Supplementary Note: Serial substitutions in an 82-residue minibinder against a YHS domain-containing protein from Microvirga

The target was a YHS domain-containing protein from the bacterium Microvirga; the sequence used may represent one domain of it. The structures and binding outcomes described here were all generated by a structure prediction model, and none was measured.

Target sequence: MSWCSILGRTIAGLAALCGMSLTASAGQPLVNVRGGDGIAIHGYDPVAYFIAGEPRKGSSGLGVAYSGAQWLFSSETNKRLSVQNPEHYLPAYGGYCAYGVAQGRLLDVDPQSWTILYDHLYLNCPEPIYDLWLGDPMSYIRQADKNWPRLTGQIAVQPQPNASTFPAPNSRNP
Starting binder sequence: MEFYERVKSFKSPEEVEKFFEEQVKKSSDPKKIFRIALYLKTSPGKGKFKKLLIKSLRKLFKKYLKGKDPKLYKKFLKYFKK

Folding the sequences together gives this model.
């Protein structure tokens, strides 16, 4: 593990290595890392939904740090596509459940509960919640779009790209 | 190349029908077909071709979805009116 486990007591050199785990106290991350280890959306490749039309797990050896999370890809090609155009490939709402955001909440997703509308990926809660969302996706998206700025303002600022890997995202494009 | 770019590139209802039949053969998940229909409905582009695509989707959904997933078929009819 590259993270330092000595959190409560540090000499100056060790504090820099452990600062991330100590500062993740009350806020929720901008990107959904509920699957653990700082890995976005349970390690599923966000580009694969577009390229293959189905969910695929990414590889731990094919990752990019973006917006405070590690994003994994199932191929070098998919990694490159995401780096070149993250606003197209990365999921809406930081990869949180689109139904949940419409309800004003940040909830985990099932990577098998996915939909692409208006050329953007939306991830969702498991069944039966995903089935409810599918009944009227546009109404839920409109409500989620209204809620998202408030939810991110409560926890963190809008996603900022890693200057070395991603251009600045524009998350407003349902 | 891209799965959804391929879907967006279709130029005739026959191409759409062939592709959907291929997808039905590859997957027992009726939601896959519904996701493709949602993508086509929400893709840029208007006019007569899009109306023809929706008509073809209605035919395919009746053929393949009505018996297998009546709830999803009902959602399709409600959401894809004309």
């Amino acid at each position: 593990m590259s993270w330092c486990s000595i959190l409560g007591r540090t000499i100056a050199g060790l504090a820099a290595l452990c600062g991330m785990s100590l500062t993740a106290s009350a806020g929720q991350p901008l990107v959904n890392v509920r699957g653990g280890d700082g890995i976005a959306i349970h390690g599923y490749d966000p580009v694969a939904y577009f390229i293959a039309g189905e969910p695929r797990k990414g590889s731990s050896g094919l990752g990019v740090a973006y917006s405070g999370a590690q994003w994994l890809f199932s191929s070098e090609t998919n990694k490159r596509l995401s780096v070149q155009n993250p606003e197209h490939y990365l999921p809406a709402y930081g990869g949180y459940c689109a139904y949940g955001v419409a309800q004003g909440r940040l909830l985990d997703v099932d990577p098998q509960s996915w939909t692409i509308l208006y050329d953007h990926l939306y991830l969702n809660c498991p069944e039966p919640i995903y089935d409810l969302w599918l009944g009227d996706p546009m109404s839920y998206i409109r409500q989620a779009d209204k809620n998202w700025p408030r939810l991110t303002g409560q926890i963190a600022v809008q996603p900022q790209p890693n200057a070395s890997t991603f251009p600045a995202p524009n998350s407003r494009n349902p | 190349m891209e799965f959804y770019e391929r879907v967006k590139s279709f130029k005739s209802p026959e191409e759409v029908e062939k592709f959907f039949e291929e997808q039905v053969k590859k997957s027992s998940d009726p939601k896959k077909i519904f996701r493709i229909a949602l993508y086509l409905k929400t893709s840029p582009g208007k006019g007569k071709f899009k109306k023809l695509l929706i008509k073809s989707l209605r035919k395919l959904f009746k053929k393949y979805l009505k018996g297998k997933d009546p709830k999803l078929y009902k959602k399709f009819l409600k959401y894809f009116k004309k």

The target site combined a nonpolar surface with scattered acidic groups. One edge was a short helix containing target Phe50 and Ile51. A central strand carried target Trp114, Ile116 and Leu117 and led into a loop with Tyr118 and Asp119. The far edge, target residues 127 to 138, supplied Glu127, Tyr130, Asp131, Leu134, Pro137 and Met138. The binder met the first edge with its N-terminal segment, the centre with its helix 3, and the far edge with helices 3 and 5. Each trial below was compared with the current lead, meaning the best design up to that point.

1. The first trial made one substitution in binder helix 3, arginine 35 to lysine. In the starting design, the Arg35 side chain hydrogen-bonded to the backbone of target Gln112 and Trp114 and to Tyr130, and also lay against Trp114. The variant came out behind in the prediction, and the starting design remained the current lead. Lys35 kept its contacts with Trp114 and Tyr130 but lost the hydrogen bond to Gln112. Both side chains are positively charged, so charge alone probably did not satisfy this position; arginine's greater hydrogen-bonding capacity may have mattered.

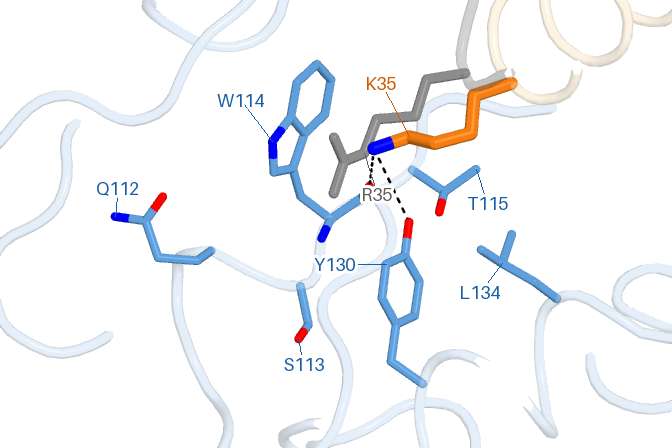
Close-up of arginine 35 to lysine, with the old side chain in gray, the new one in orange and target residues, including Gln112, Trp114 and Tyr130, in blue. Dashes in these pictures mark polar contacts in a single prediction; some don't hold up in repeat predictions, and the text doesn't count them.

2. Next came glutamate 2 to tyrosine, in the binder's N-terminal loop. Glu2 had rested on target Ile51 and hydrogen-bonded to Tyr89. Predicted affinity was essentially unchanged, and the lead stayed as it was. Tyr2 still met Ile51 and added a contact with Leu81, but the hydrogen bond to Tyr89 was gone. The new nonpolar contact may have offset the lost polar one.

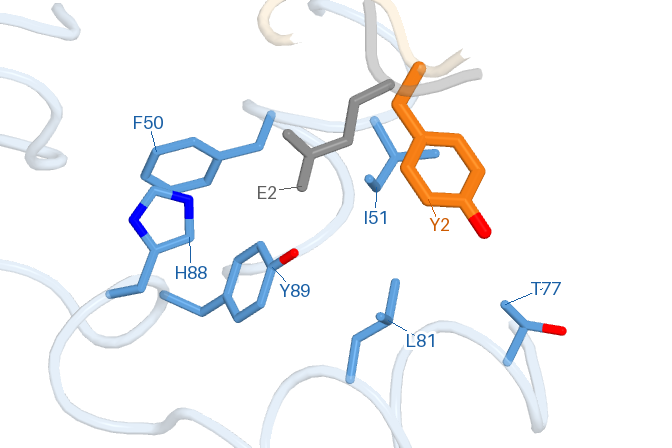
Close-up of glutamate 2 to tyrosine, with target residues Ile51, Leu81 and Tyr89 among those drawn.

3. Three substitutions were combined: glutamate 2 to valine, arginine 35 to leucine and leucine 38 to isoleucine. Glu2 and Arg35 made the contacts already described, while Leu38, also in helix 3, sat against target Leu117. The combination was expected to reduce affinity greatly, and it was not adopted. The model gave no reliable placement for the variant, so no new contacts can be read. Leucine cannot form the side-chain hydrogen bonds of Arg35, a plausible contributor, but the three effects were not separated.

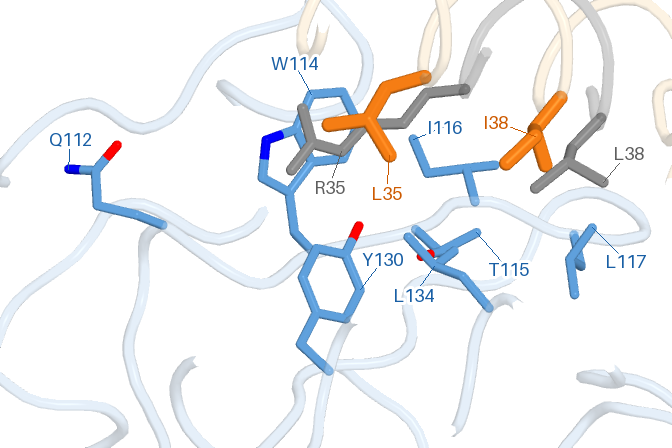
Close-up of arginine 35 to leucine and leucine 38 to isoleucine, with target residues Gln112, Trp114, Leu117 and Tyr130 among those drawn.

4. This trial paired lysine 31 to glutamate in helix 3 with lysine 75 to isoleucine in helix 5. Lys31 had formed a salt bridge with target Glu127 and touched Tyr130 and Leu134; Lys75 had formed one with Asp131 and touched Leu134 and Gly135. The pair came out far behind in the prediction, leaving the lead unchanged. Glu31 now placed a negative charge near target Glu127 and Asp131, while Ile75 kept its contacts with Leu134 and Gly135 but lost the salt bridge. Repulsion between like charges at position 31 is a likely part of the cause, though the two changes were made together.

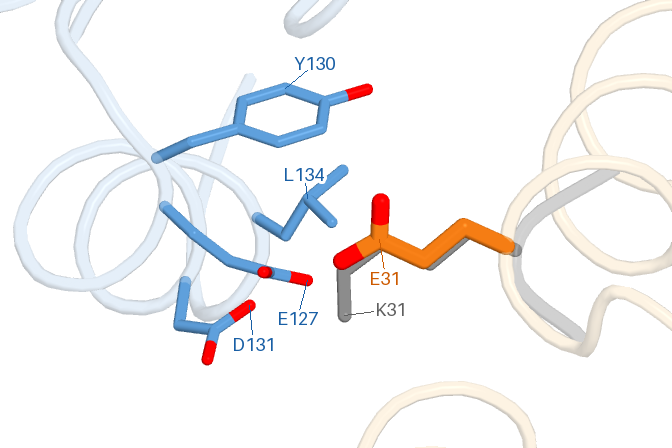
Close-up of lysine 31 to glutamate, with target residues Glu127, Tyr130, Asp131 and Leu134.

5. A single substitution in helix 5, tyrosine 79 to serine, was tried next. Tyr79 had lain against target Pro137. The prediction showed no meaningful difference, and the lead was retained. Ser79 made only marginal contact with the target around Leu134 to Met138, while binder Lys41 moved into contact with Met138. That compensation may explain why so little changed.

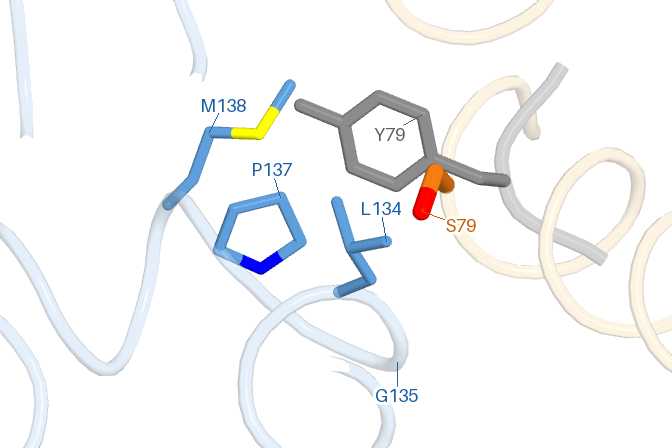
Close-up of tyrosine 79 to serine, with target residues Leu134, Gly135, Pro137 and Met138.

6. Phenylalanine 3 to histidine, in helix 1, was combined with leucine 38 to aspartate. Phe3 had contacted target Ala52 and Gly53, and its backbone had hydrogen-bonded with the backbone of Phe50 and Ile51. Leu38 had touched Leu117. Affinity was predicted to fall sharply, so the lead did not change. The variant's binding position was too uncertain to interpret. A charged aspartate is poorly matched to a nonpolar neighbour such as Leu117, but the share of each substitution is unknown.

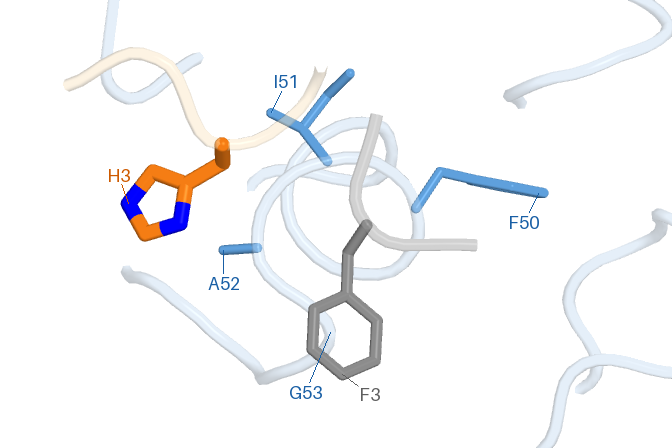
Close-up of phenylalanine 3 to histidine, laid onto the earlier design's pose, with target residues Phe50, Ile51, Ala52 and Gly53.

7. Position 79 was revisited with tyrosine 79 to leucine, again as a single change. The residue being replaced still rested on target Pro137. This variant came out ahead in the prediction and became the current lead. Leu79 kept the Pro137 contact, and binder Lys41 gained one with Met138, while Leu38 loosened its hold on Leu117. Since serine at this position had made no difference, a compact nonpolar side chain seems to suit the surface around Pro137.

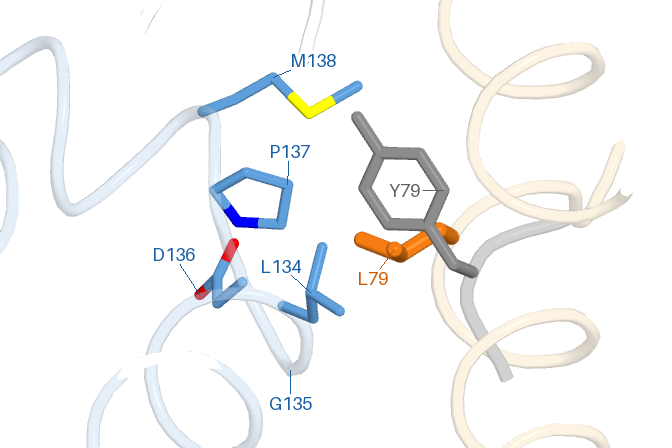
Close-up of tyrosine 79 to leucine, with target residues Leu134, Gly135, Asp136, Pro137 and Met138.

8. Three tyrosines were introduced together: lysine 31 to tyrosine, arginine 35 to tyrosine and lysine 75 to tyrosine. In the lead, Lys31 formed salt bridges with target Glu127 and Asp131, Arg35 held its hydrogen bonds to Gln112, Trp114 and Tyr130, and Lys75 formed a salt bridge with Asp131. The triple variant was expected to reduce affinity severely, and the Leu79 design stayed in the lead. No dependable pose emerged. Removing three positive charges facing an acidic region probably hurt, although the trial cannot rank the three positions.

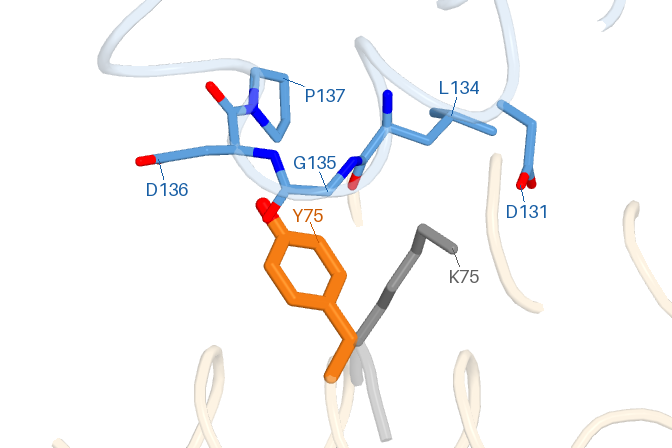
Close-up of lysine 75 to tyrosine, laid onto the earlier design's pose, with target residues Asp131, Leu134, Gly135, Asp136 and Pro137.

9. The ninth trial joined leucine 38 to phenylalanine, tyrosine 39 to tryptophan and lysine 75 to glutamine. Leu38 now had only light contacts, spread from target Thr115 to Pro137; Tyr39, in helix 3, touched Ile116 and hydrogen-bonded to Asp119; Lys75 retained its salt bridge with Asp131. The result was a large predicted loss, and the lead held. Phe38 met Leu117 and Pro137 more firmly, and Trp39 preserved both of its predecessor's interactions. Gln75, however, kept only Gly135, and Lys41 lost Met138. The missing charge at position 75 may have contributed, but no single substitution can be blamed.

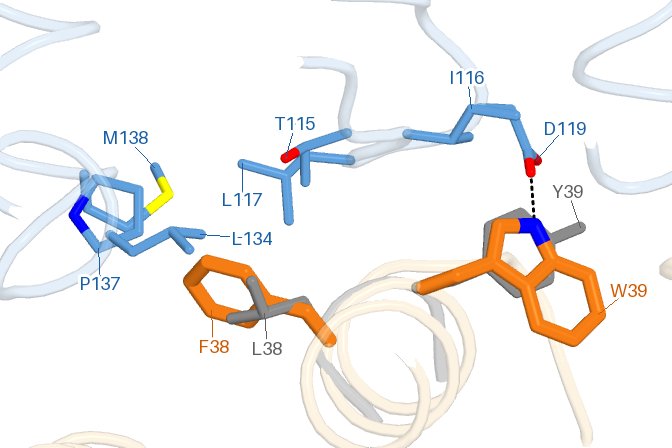
Close-up of tyrosine 39 to tryptophan and leucine 38 to phenylalanine, with target residues Ile116, Leu117, Asp119 and Pro137 among those drawn.

10. Leucine 38 to phenylalanine appeared again, this time with tyrosine 39 to glutamate. The residues replaced had the same contacts as in the previous trial. This pair also came out far behind in the prediction and was set aside. Its placement on the target was unresolved. Glutamate would bring a negative charge towards the region of target Asp119, a probable handicap, but Phe38 was present too.

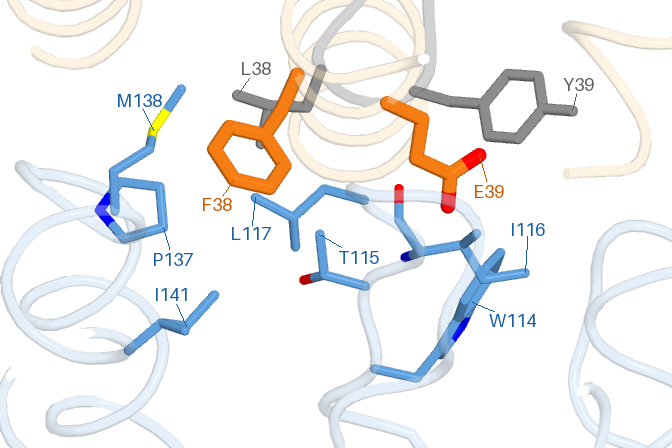
Close-up of leucine 38 to phenylalanine and tyrosine 39 to glutamate, laid onto the earlier design's pose, with target residues Ile116, Leu117 and Pro137 among those drawn.

11. Phenylalanine 3 to glutamine, phenylalanine 34 to tyrosine and leucine 38 to methionine were tested together. Phe3 touched target Ala52 and Gly53 and made a backbone hydrogen bond with Ile51; Phe34, in helix 3, lay against Leu134; Leu38 was only lightly engaged. Predicted affinity dropped steeply, and the lead was kept. With no trustworthy pose, the contacts cannot explain the drop. Added polarity at positions 3 and 34, both beside nonpolar target residues, is one possible reason.

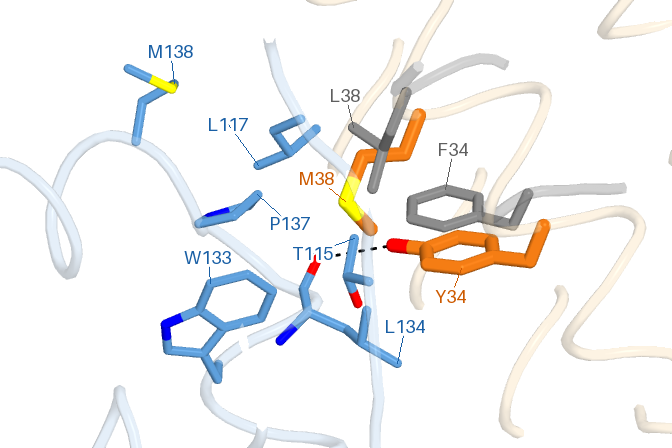
Close-up of leucine 38 to methionine and phenylalanine 34 to tyrosine, with target residues Leu117, Leu134, Pro137 and Met138 among those drawn.

12. Glutamate 2 to tyrosine returned alongside phenylalanine 34 to tryptophan. In the lead, Glu2 touched target Ile51 and Phe34 touched Leu134. The combination was expected to reduce affinity by a wide margin, so the lead survived. Tyr2 kept Ile51, and Trp34 kept Leu134 while adding a hydrogen bond to its backbone. Elsewhere, Tyr39 lost its hydrogen bond to Asp119, and Lys75 lost contacts with Asp131 and Leu134. Because Tyr2 alone had been neutral in the starting design, the larger Trp34 is the likelier source of disruption, though it was not tested alone.

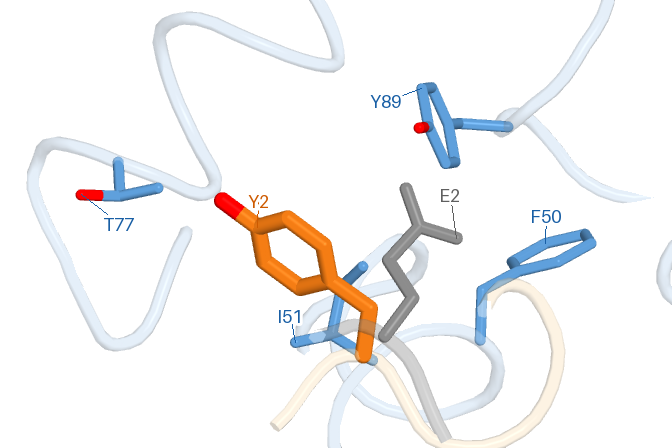
Close-up of glutamate 2 to tyrosine, with target residues Phe50, Ile51, Thr77 and Tyr89.

13. Lysine 25 to valine in helix 2, leucine 38 to phenylalanine and proline 44 to asparagine in a loop made up the next set. Lys25 had no steady target contact, Pro44 only grazed target Asp119, and Leu38 remained lightly engaged. The set fell far behind in the prediction, with no change of lead. Phe38 reached Leu117 and Pro137, but the Lys41 contact with Met138 and the salt bridge from Lys75 to Asp131 disappeared. Those losses may account for part of the result, while the individual contributions remain unresolved.

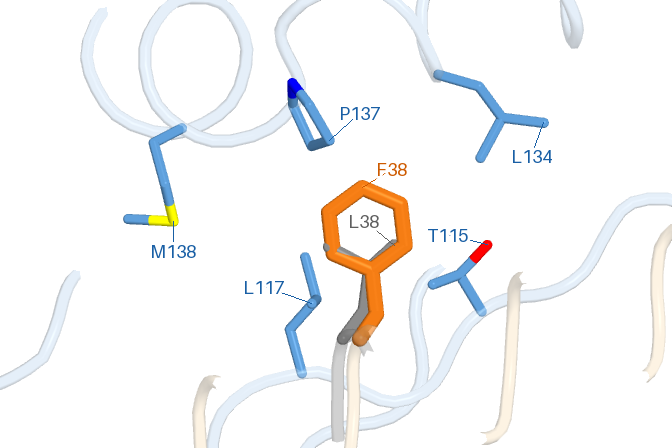
Close-up of leucine 38 to phenylalanine, with target residues Thr115, Leu117, Leu134, Pro137 and Met138.

14. Glutamate 2 to aspartate was paired with proline 44 to isoleucine. Glu2 rested on target Ile51, and Pro44 still grazed Asp119. The prediction was practically level with the lead, which therefore stood. Asp2 kept the Ile51 contact, and Ile44 had no steady contact. Glutamate and aspartate share the same charge, which fits the small effect.

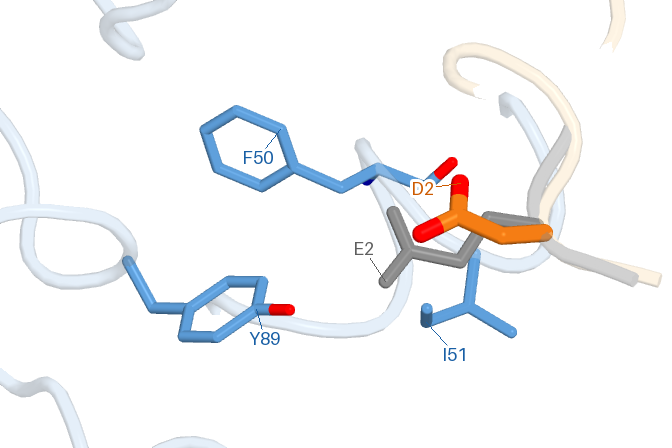
Close-up of glutamate 2 to aspartate, with target residues Phe50, Ile51 and Tyr89.

15. The same glutamate 2 to aspartate was then joined by serine 43 to leucine, in the loop after helix 3. Ser43 had made only slight contact with target Asp119. This pair was predicted to enhance affinity and became the current lead. Asp2 again met Ile51, while Leu43 had no steady target contact. The contacts do not explain the gain, and neither substitution was isolated.

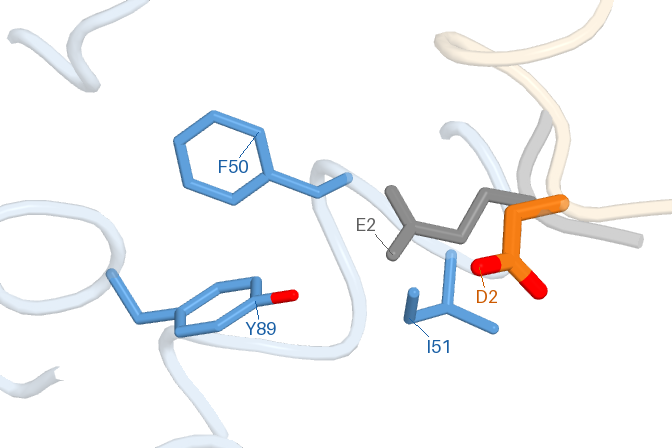
Close-up of glutamate 2 to aspartate, with target residues Phe50, Ile51 and Tyr89.

16. Three substitutions followed: phenylalanine 10 to leucine, tyrosine 39 to phenylalanine and lysine 75 to phenylalanine. Phe10 had no steady target contact. Tyr39 touched target Ile116 and Asp119 and hydrogen-bonded to the latter, and Lys75 combined its Asp131 salt bridge with contacts to Leu134 and Gly135. The triple variant came out ahead in the prediction and took over as the current lead. Phe39 still touched Ile116 and Asp119 without the hydrogen bond, and Phe75 kept Leu134 and Gly135 without the salt bridge. Nonpolar contact may have outweighed the lost polar interactions, but credit must be shared among the three.

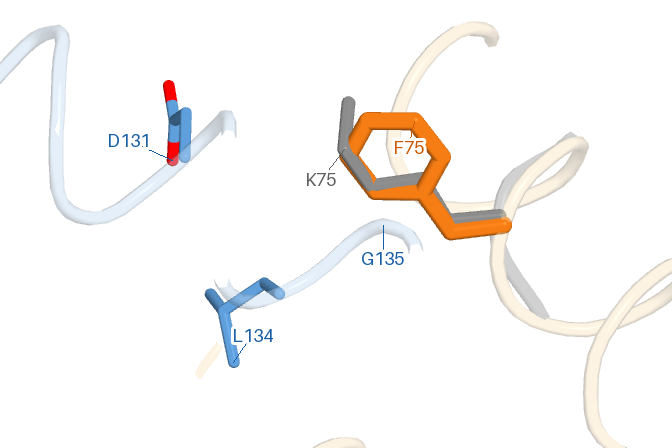
Close-up of lysine 75 to phenylalanine, with target residues Asp131, Leu134 and Gly135.

17. The last trial combined methionine 1 to leucine, tyrosine 4 to isoleucine and leucine 43 to phenylalanine. Met1 and Leu43 had no steady target contact. Tyr4, in helix 1, touched target Phe50, Trp114 and Ile116 and made a backbone hydrogen bond with Phe50. The set was expected to reduce affinity strongly, and the lead was unchanged. Ile4 kept the backbone bond, Phe50 and Ile116 but lost Trp114. Losing an aromatic side chain beside Trp114 is a plausible cause, not an isolated one.

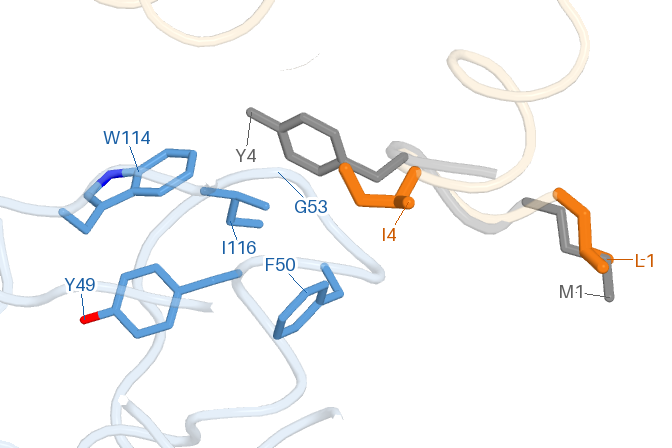
Close-up of tyrosine 4 to isoleucine and methionine 1 to leucine, with target residues Tyr49, Phe50, Gly53, Trp114 and Ile116.

The best design overall was therefore the lead from trial 16, which carried Asp2, Leu10, Phe39, Leu43, Phe75 and Leu79. It was predicted to bind far better than the starting design, with a confidently modelled interface.

Final binder sequence: MDFYERVKSLKSPEEVEKFFEEQVKKSSDPKKIFRIALFLKTLPGKGKFKKLLIKSLRKLFKKYLKGKDPKLYKFFLKLFKK

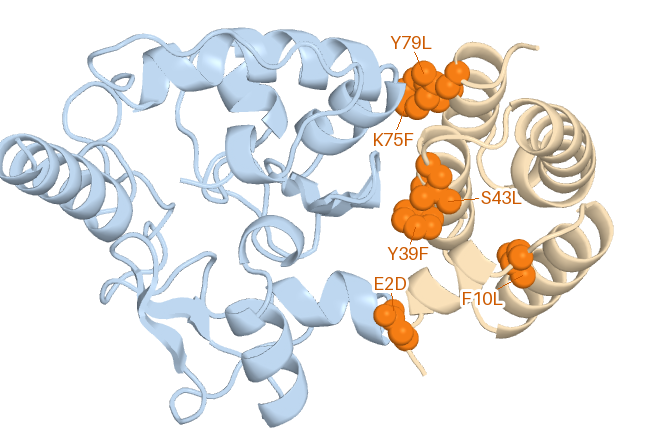
The whole final complex, with the target in pale blue, the binder in pale orange and side chains that differ from the start shown as orange spheres.

The predictions favored a binder that matched both characters of this target. Near target Glu127 and Asp131, they favored a positive charge at position 31; glutamate and tyrosine there appeared only in losing combinations. At position 35 they favored arginine, since lysine alone was worse. Aromatic residues at positions 3, 4 and 34 faced nonpolar parts of the site, and phenylalanine at 34 was never improved upon by tyrosine or tryptophan, though always in mixed sets. Leucine 38 likewise outlasted every replacement tried, none of them alone.

At position 79, leucine was the clearest single gain, whereas serine was neutral. Phenylalanine at 39 and 75 belonged to a winning set, so nonpolar contact with Ile116 and Leu134 appears able to replace polar links there; isoleucine, tyrosine and glutamine at 75 had appeared only in losing sets. Position 2 tolerated aspartate and, in the starting design, tyrosine. The predictions advise against placing acidic side chains near the target's acidic residues, and against altering several core contacts at once.